# Mutating a minibinder against a Pseudomonas DUF4189 domain-containing protein

The target was a DUF4189 domain-containing protein from Pseudomonas.

Target sequence: MRFAVPLMSTDMKSVYCIMTLALMIIGTQASAQTRCPMGAQAGSIQCLPDEPQSAPSAPQPTGQWHKTWGAIANNEGGDVGFAMGRLSKENAESLAVERCEGFDSGHCKVIFVVHNQCVAAATPPSGAGGISTADSKARASDRAMKLCEKTSGQSCRIALAECTDPIFEKF

Starting binder sequence: MSQEQRNLIMFAQAPYQIAERRLAKGEMDPKKAREAMRYFKAMLAQAKKGNLKAAYKIFDAYLESQ

All structures and binding effects here were predicted rather than measured, and could be mistaken.

## Step 1: E4D+M10S+Q17H+F40M

The predicted effect of E4D+M10S+Q17H+F40M on binding was about neutral, so the starting sequence remained the working design. In the binder's first helix, Asp4 shifted from the target's Pro125 to Ser126, and Ser10 traded packing on Val80 and Thr123 for hydrogen bonds to Gly78. His17 lost glutamine's bond to the target's Phe82 backbone but packed against Phe82, Arg99 and Phe103. Position 40 stayed out of the interface. Gains and losses may have cancelled.

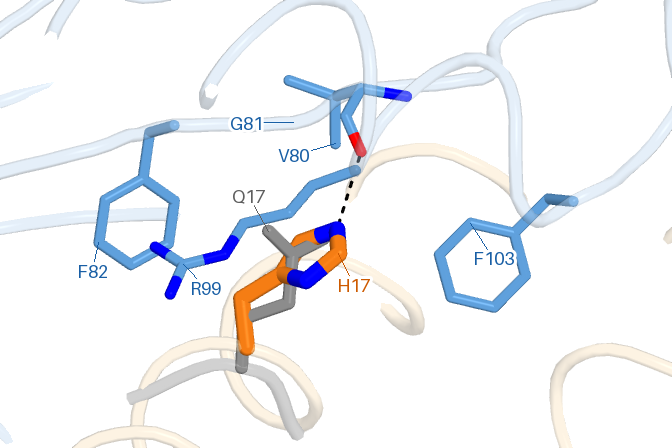
Q17H near the target's Val80, Phe82, Arg99 and Phe103, with the old side chain gray, the new one orange and target residues blue. In every panel, a dashed line is a polar contact in that particular model; a bond that most other predictions lack is treated as absent in the text.

## Step 2: N7Q

Within the binder, N7Q sharply decreased the predicted affinity, leaving no reliable model of the complex. Asn7, in the first helix, had rested on the target's Thr123 and hydrogen-bonded to the loop backbone at Pro124 and Gly127. Glutamine carries the same amide one carbon farther out, which probably spoiled a closely fitted geometry.

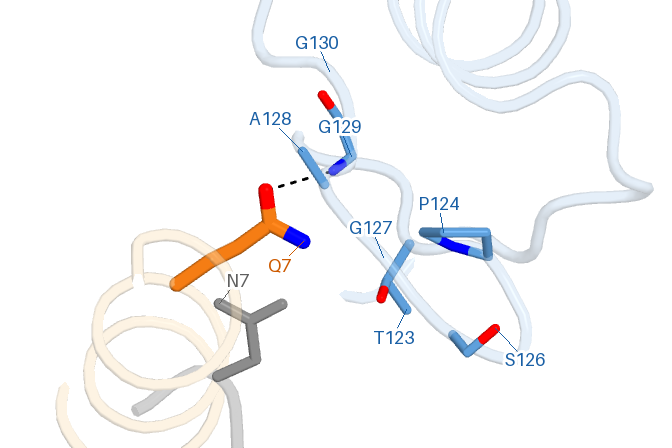
N7Q beside the target's Thr123, Pro124 and Gly127.

## Step 3: N7D+R21K+K53D+L63A

Summed up briefly, the prediction for N7D+R21K+K53D+L63A was much worse, with no dependable docking. The binder's Asp7 lacked the amide that lets asparagine donate hydrogen bonds, and Lys21 replaced an arginine paired with the target's Glu162. Positions 53 and 63, in the third helix, had made no lasting contact. Step 2 made position 7 a suspect, but the blame could not be assigned.

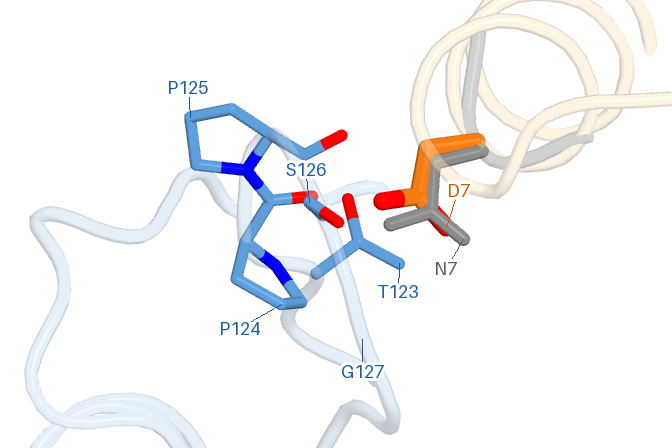
N7D laid onto the earlier design's pose, near the target's Thr123, Pro124 and Gly127.

## Step 4: Y56K

The modelled interaction of the Y56K variant gained strength, and it became the working design. Neither tyrosine nor lysine at this position in the binder's third helix touched the target consistently, so the contacts did not explain the gain.

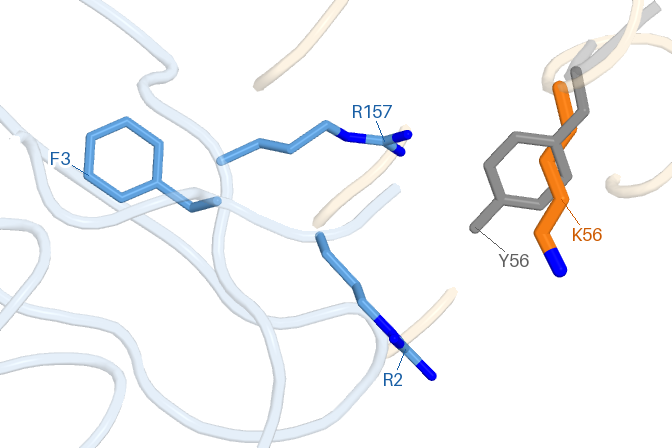
Y56K with the target's Arg2, Phe3 and Arg157.

## Step 5: Q3L+I9Y+Q13R+R22W

With Q3L+I9Y+Q13R+R22W, predicted affinity fell far below that of the working design, and no trustworthy complex emerged. All the mutations lay in the binder's first helix. Gln3 and Ile9 had packed against the target's Gly127 and Gly78, Gln13 had hydrogen-bonded to Asp79 and Val80, and Arg22 had formed a salt bridge with Glu162. Added bulk or the lost charge pair could have been responsible.

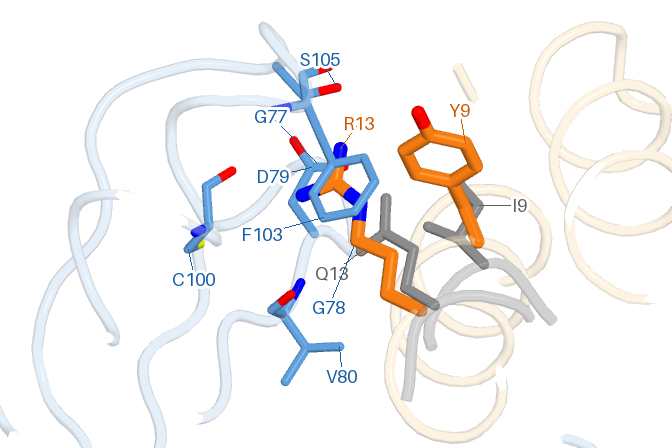
Q13R and I9Y laid onto the earlier design's pose, near the target's Gly78, Asp79, Val80 and Phe103.

## Step 6: L44Y

For L44Y, the predicted outcome was a loss of affinity. Like the leucine before it, Tyr44 in the binder's second helix packed on the target's Phe103, and its hydroxyl added a hydrogen bond to Asp79. Contacts shifted elsewhere, however: the binder's Phe11 and Gln17 gained packing, while Arg6, Asn7 and Met10 lost contacts with the target's Gly78, Pro124 and Thr123, respectively. In this background, the larger ring may have nudged the first helix out of place.

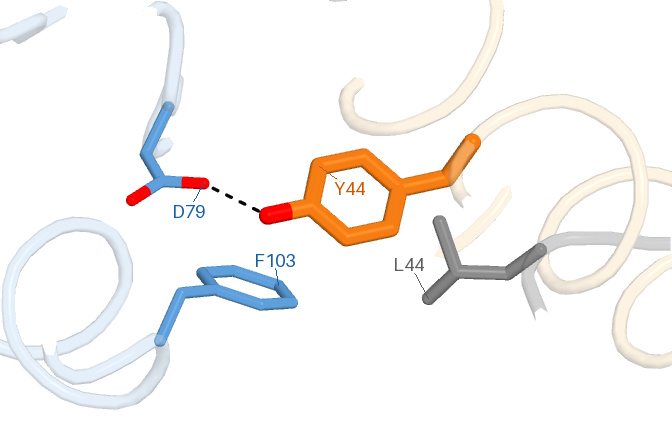
L44Y beside the target's Asp79 and Phe103.

## Step 7: F11I

Judged against the working design, the effect of F11I was a reduction in predicted binding. Phe11, in the binder's first helix, had covered the target's Thr123 and the strand from Arg157 to Ala159. Isoleucine reached only Thr123, which the binder's Met10 no longer touched. Hydrophobicity alone seemed insufficient without the ring's breadth and reach.

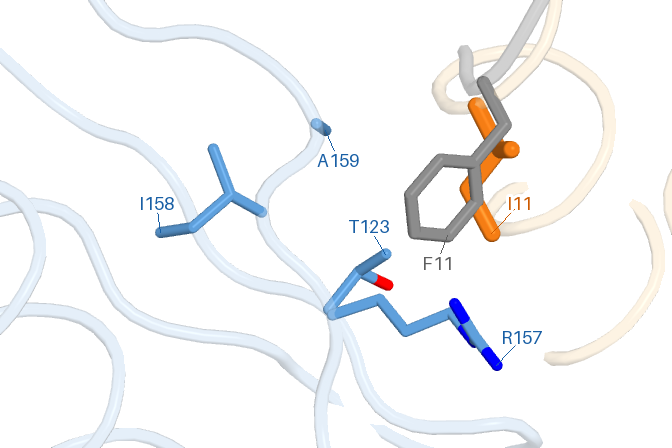
F11I with the target's Thr123, Arg157, Ile158 and Ala159.

## Step 8: R22A

The R22A mutation greatly decreased the binder's computed affinity, and the model found no convincing placement. Arg22, in the first helix, had paired with the target's Glu162 while lying near the positively charged Lys137. Alanine removed both the attraction and the possible repulsion, so the result suggested that the salt bridge mattered much more.

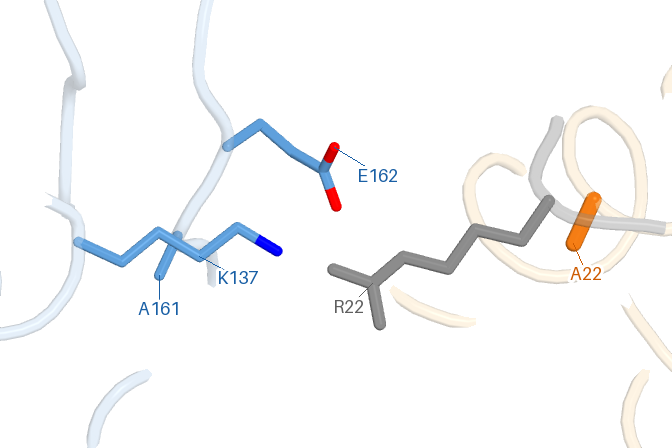
R22A near the target's Lys137 and Glu162.

## Step 9: R21S

In a word, the prediction for R21S was worse. The binder's Arg21 had also formed a salt bridge with the target's Glu162, whereas the short, neutral serine made no lasting contact. The binder's Met10 and Ile18 lost packing on the target's Thr123 and Leu160 too. This arginine appeared useful, though less critical than its neighbour.

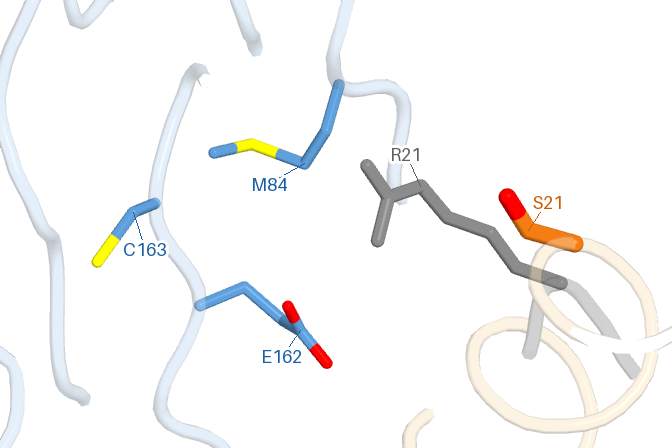
R21S near the target's Met84, Glu162 and Cys163.

## Step 10: K48Y

The K48Y variant's modelled interaction lost strength against the working design. From the binder's second helix, Lys48 had made a salt bridge with the target's Asp79 and hydrogen bonds to Ser105 and the Phe103 backbone. Tyrosine offered only a hydrogen bond to Asp79. A neutral hydroxyl was probably a poor substitute for a flexible, charged amine that could serve several partners.

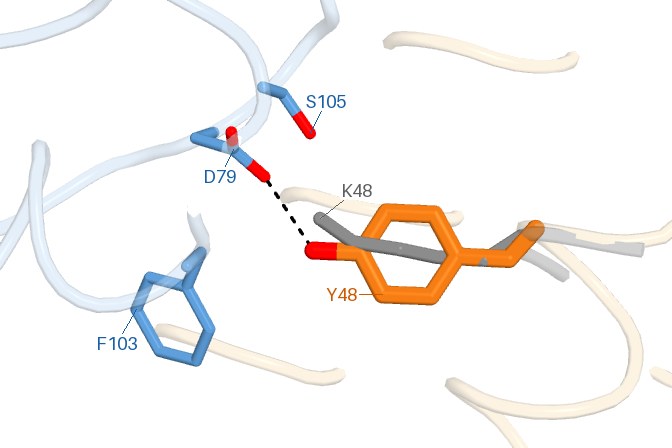
K48Y with the target's Asp79, Phe103 and Ser105.

## Step 11: Q13F

Under Q13F, predicted affinity was severely diminished, and no credible bound arrangement remained. The binder's Gln13 had fitted against the target's Asp79 and Phe103, hydrogen-bonding to Asp79 and the Val80 backbone. A phenyl ring cannot make such bonds and was probably too bulky here. Crowding could also have contributed when arginine occupied this position in step 5.

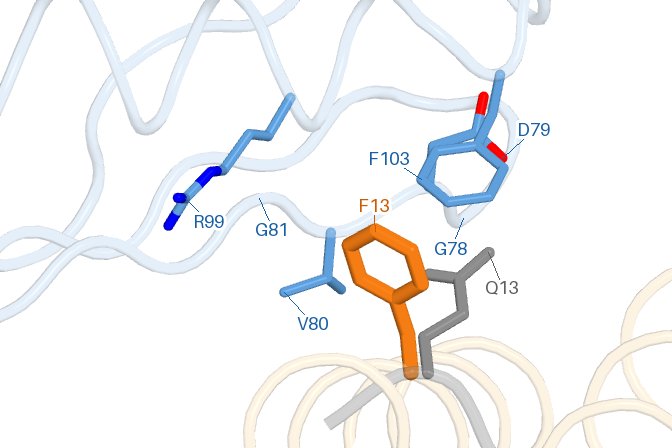
Q13F among the target's Asp79, Val80 and Phe103.

## Step 12: K48H

The predicted outcome for K48H was weaker binding. Like tyrosine in step 10, the binder's His48 hydrogen-bonded to the target's Asp79 but lost the links to Phe103 and Ser105. Histidine is shorter than lysine and mostly uncharged at neutral pH, so both results pointed to a need for lysine's charge and flexible reach.

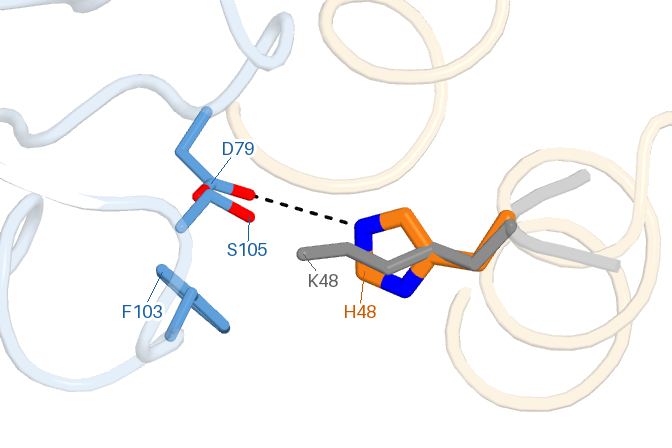
K48H with the target's Asp79, Phe103 and Ser105.

## Step 13: I18H

The effect of I18H on computed binding was a reduction. Ile18, in the binder's first helix, had packed across the target's Phe82, Leu160 and Glu162, but histidine only grazed Glu162. Other contacts rearranged, with some gained and the bond from the binder's Asn7 to the target's Gly127 among those lost. A polar ring apparently suited this largely hydrophobic patch poorly.

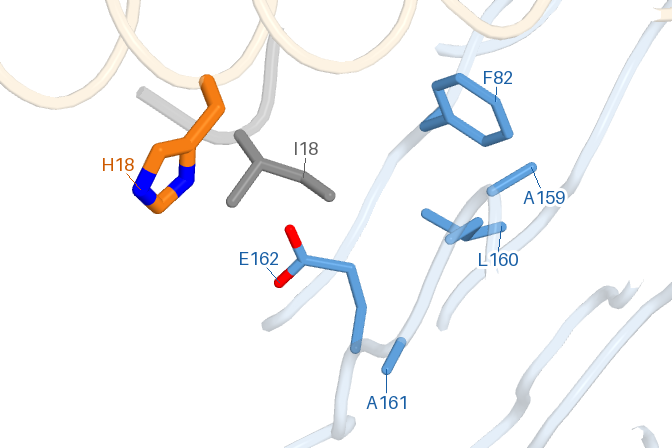
I18H near the target's Phe82, Leu160 and Glu162.

## Step 14: Q13H+Q17N+R22Y+D60T

Together, Q13H+Q17N+R22Y+D60T decreased predicted affinity drastically and left the binding mode unresolved. The binder's Gln13 and Gln17 had hydrogen-bonded to the target's strand between Asp79 and Phe82, Arg22 had paired with Glu162, and Asp60 had only brushed Arg157. A ring at position 13 and loss of Arg22 had each been damaging alone, so either might have sufficed here.

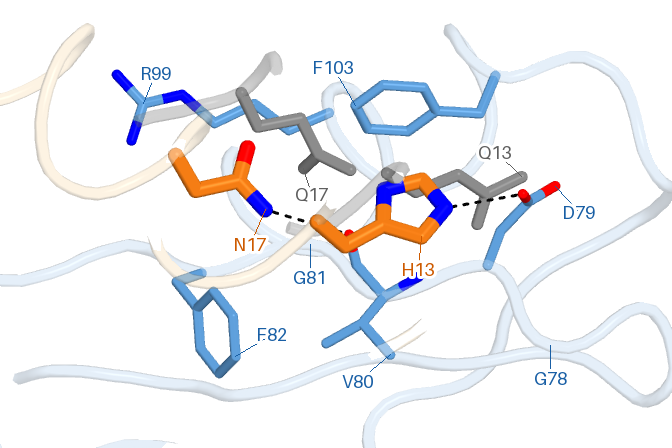
Q13H and Q17N near the target's Asp79, Val80, Phe82 and Phe103.

## Step 15: R21H

The one-word verdict on R21H was worse, as modelled. The binder's His21 packed on the target's Met84 and Glu162 but formed no salt bridge. Contacts from the binder's Asn7 to the target's Gly127, and from Ile18 to Glu162, also disappeared. Read alongside the serine result, this suggested that packing could not replace the charge pair.

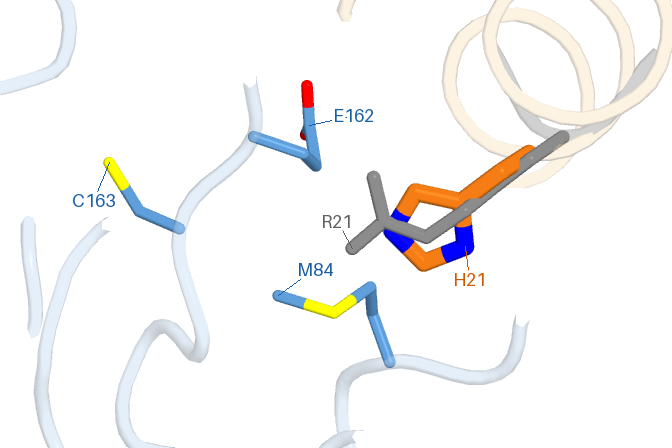
R21H beside the target's Met84, Glu162 and Cys163.

## Step 16: P15K

The predicted interaction of the P15K variant gained a great deal of strength, making it the new working design, with Lys56 retained. Pro15, midway along the binder's first helix, had scarcely reached the target's Ala159. Lysine packed against that residue and hydrogen-bonded to the Ile158 backbone.

Elsewhere, the binder's Ala14 gained packing on the target's Ala159, while Met10 and Arg22 gained hydrogen bonds to the backbone at Gly78 and Ala161. Lysine's reach to the strand probably helped. Removing a proline may also have let the helix settle differently.

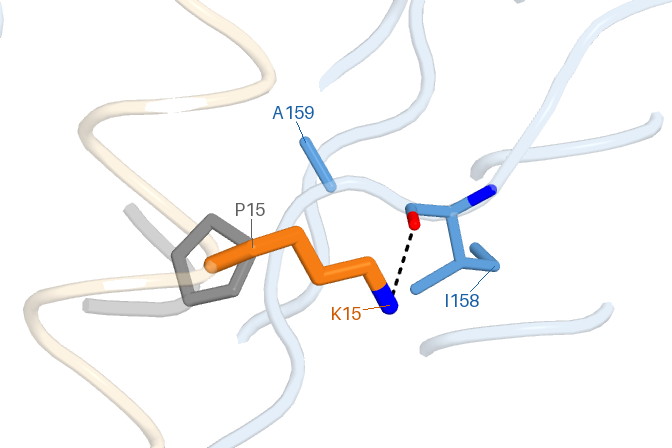
P15K beside the target's Ile158 and Ala159.

## Step 17: Q46E

With Q46E, predicted affinity was essentially retained, and the working design stayed as it was. Neither glutamine nor glutamate at this position in the binder's second helix engaged the target, which probably explained why the added charge mattered little.

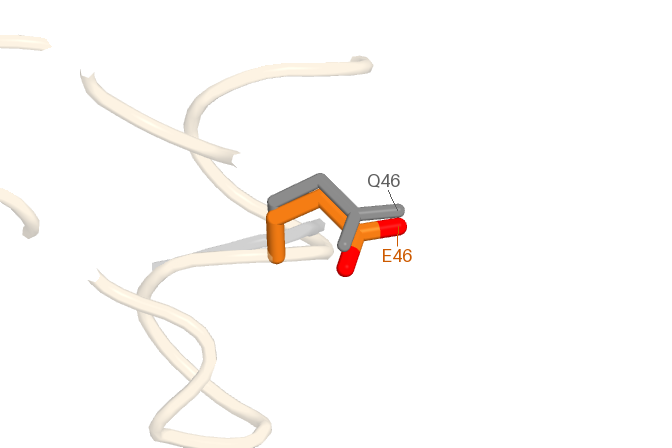
Q46E, with no target residue close enough to be drawn.

## Step 18: K25R

For K25R, the predicted outcome was no appreciable change in affinity, and the mutation was not kept. Lysine and arginine both formed a salt bridge from the binder's first helix to the target's Asp165, in a loop. Either long, positive side chain seemed adequate.

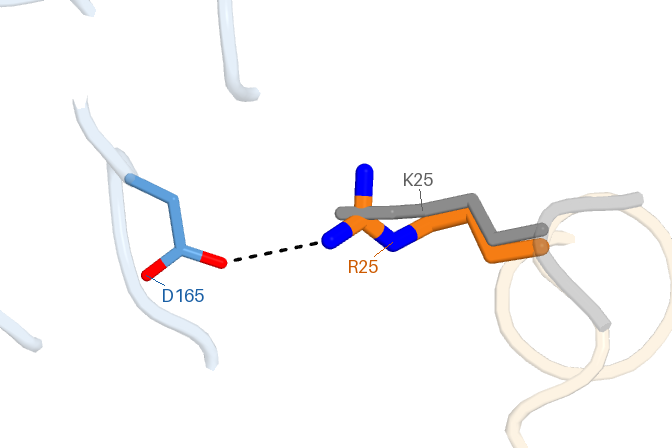
K25R beside the target's Asp165.

## Step 19: Q13S+A14P+L44Y+K56E

The effect of Q13S+A14P+L44Y+K56E on predicted binding was an improvement, and all its mutations entered the working design. The binder's Ser13 gave up the hydrogen bond to the target's Asp79, but still packed on Asp79 and Phe103 and bonded to the Val80 backbone. Tyr44 supplied a bond to Asp79 instead. Pro14 extended alanine's contact with the target's Ala159 to Val80, Phe82 and Leu160, and Glu56 formed a new salt bridge with Arg157. Meanwhile, the binder's Met10 and Gln17 lost their contacts with the target's Val80.

L44Y had been unfavorable alone in step 6. The smaller Ser13 may have made room for it, or the other mutations may have outweighed its cost. No single mutation could be credited.

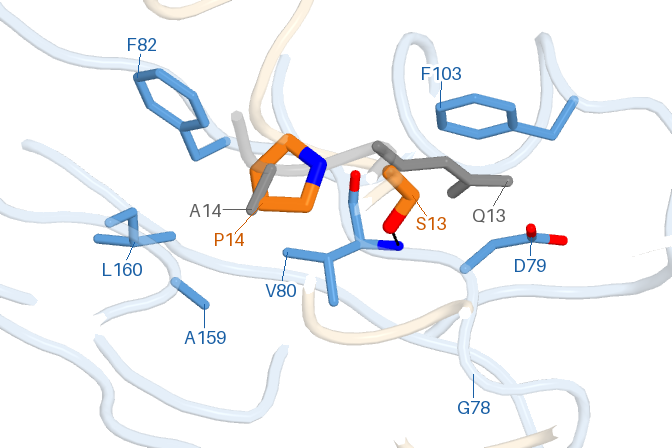
Q13S and A14P with the target's Asp79, Val80, Phe82, Phe103, Ala159 and Leu160.

## The resulting design

The design from step 19 was the best overall, predicted to bind far better than the start and modelled with a confident interface. Relative to the starting binder, it carried Q13S+A14P+P15K+L44Y+Y56E.

Final binder sequence: MSQEQRNLIMFASPKYQIAERRLAKGEMDPKKAREAMRYFKAMYAQAKKGNLKAAEKIFDAYLESQ

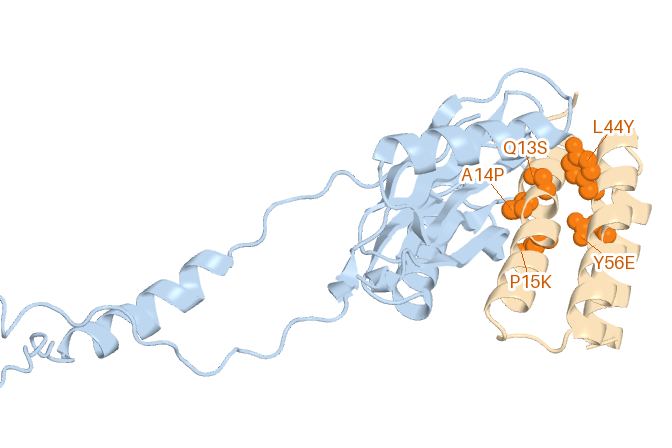
The whole final complex, with the target pale blue, the binder pale orange and side chains that differ from the start shown as orange spheres.

## What this target wants from a binder

The predictions favored a binder whose first helix carried most of the interface. Near its start, Asn7 held the backbone of the target's loop at Pro124 and Gly127. Farther along, the binder needed an aromatic Phe11 over the target's Arg157 to Ala159, and a hydrophobic Ile18 on Phe82 and Leu160. Lysine at binder position 15, reaching the target's Ile158 backbone, gave the largest predicted gain. Toward the helix's end, the models favored positive charge: Arg21 and especially Arg22 for the target's Glu162, and lysine or arginine at position 25 for Asp165.

Around the target's Asp79 and Phe103, the predictions favored a modestly sized polar residue at binder position 13 and lysine at 48, although Lys48 kept only its bond to the target's Ser105 in the final model. The binder's Ser13, Pro14, Tyr44 and Glu56 were supported only as a group.

The models argued against lengthening the binder's Asn7, putting bulk at position 13, shrinking Phe11, placing a polar ring at 18, or removing the positive charge at 21, 22 or 48. They also discouraged adding Tyr44 alone, since its extra hydrogen bond came with losses elsewhere in the interface.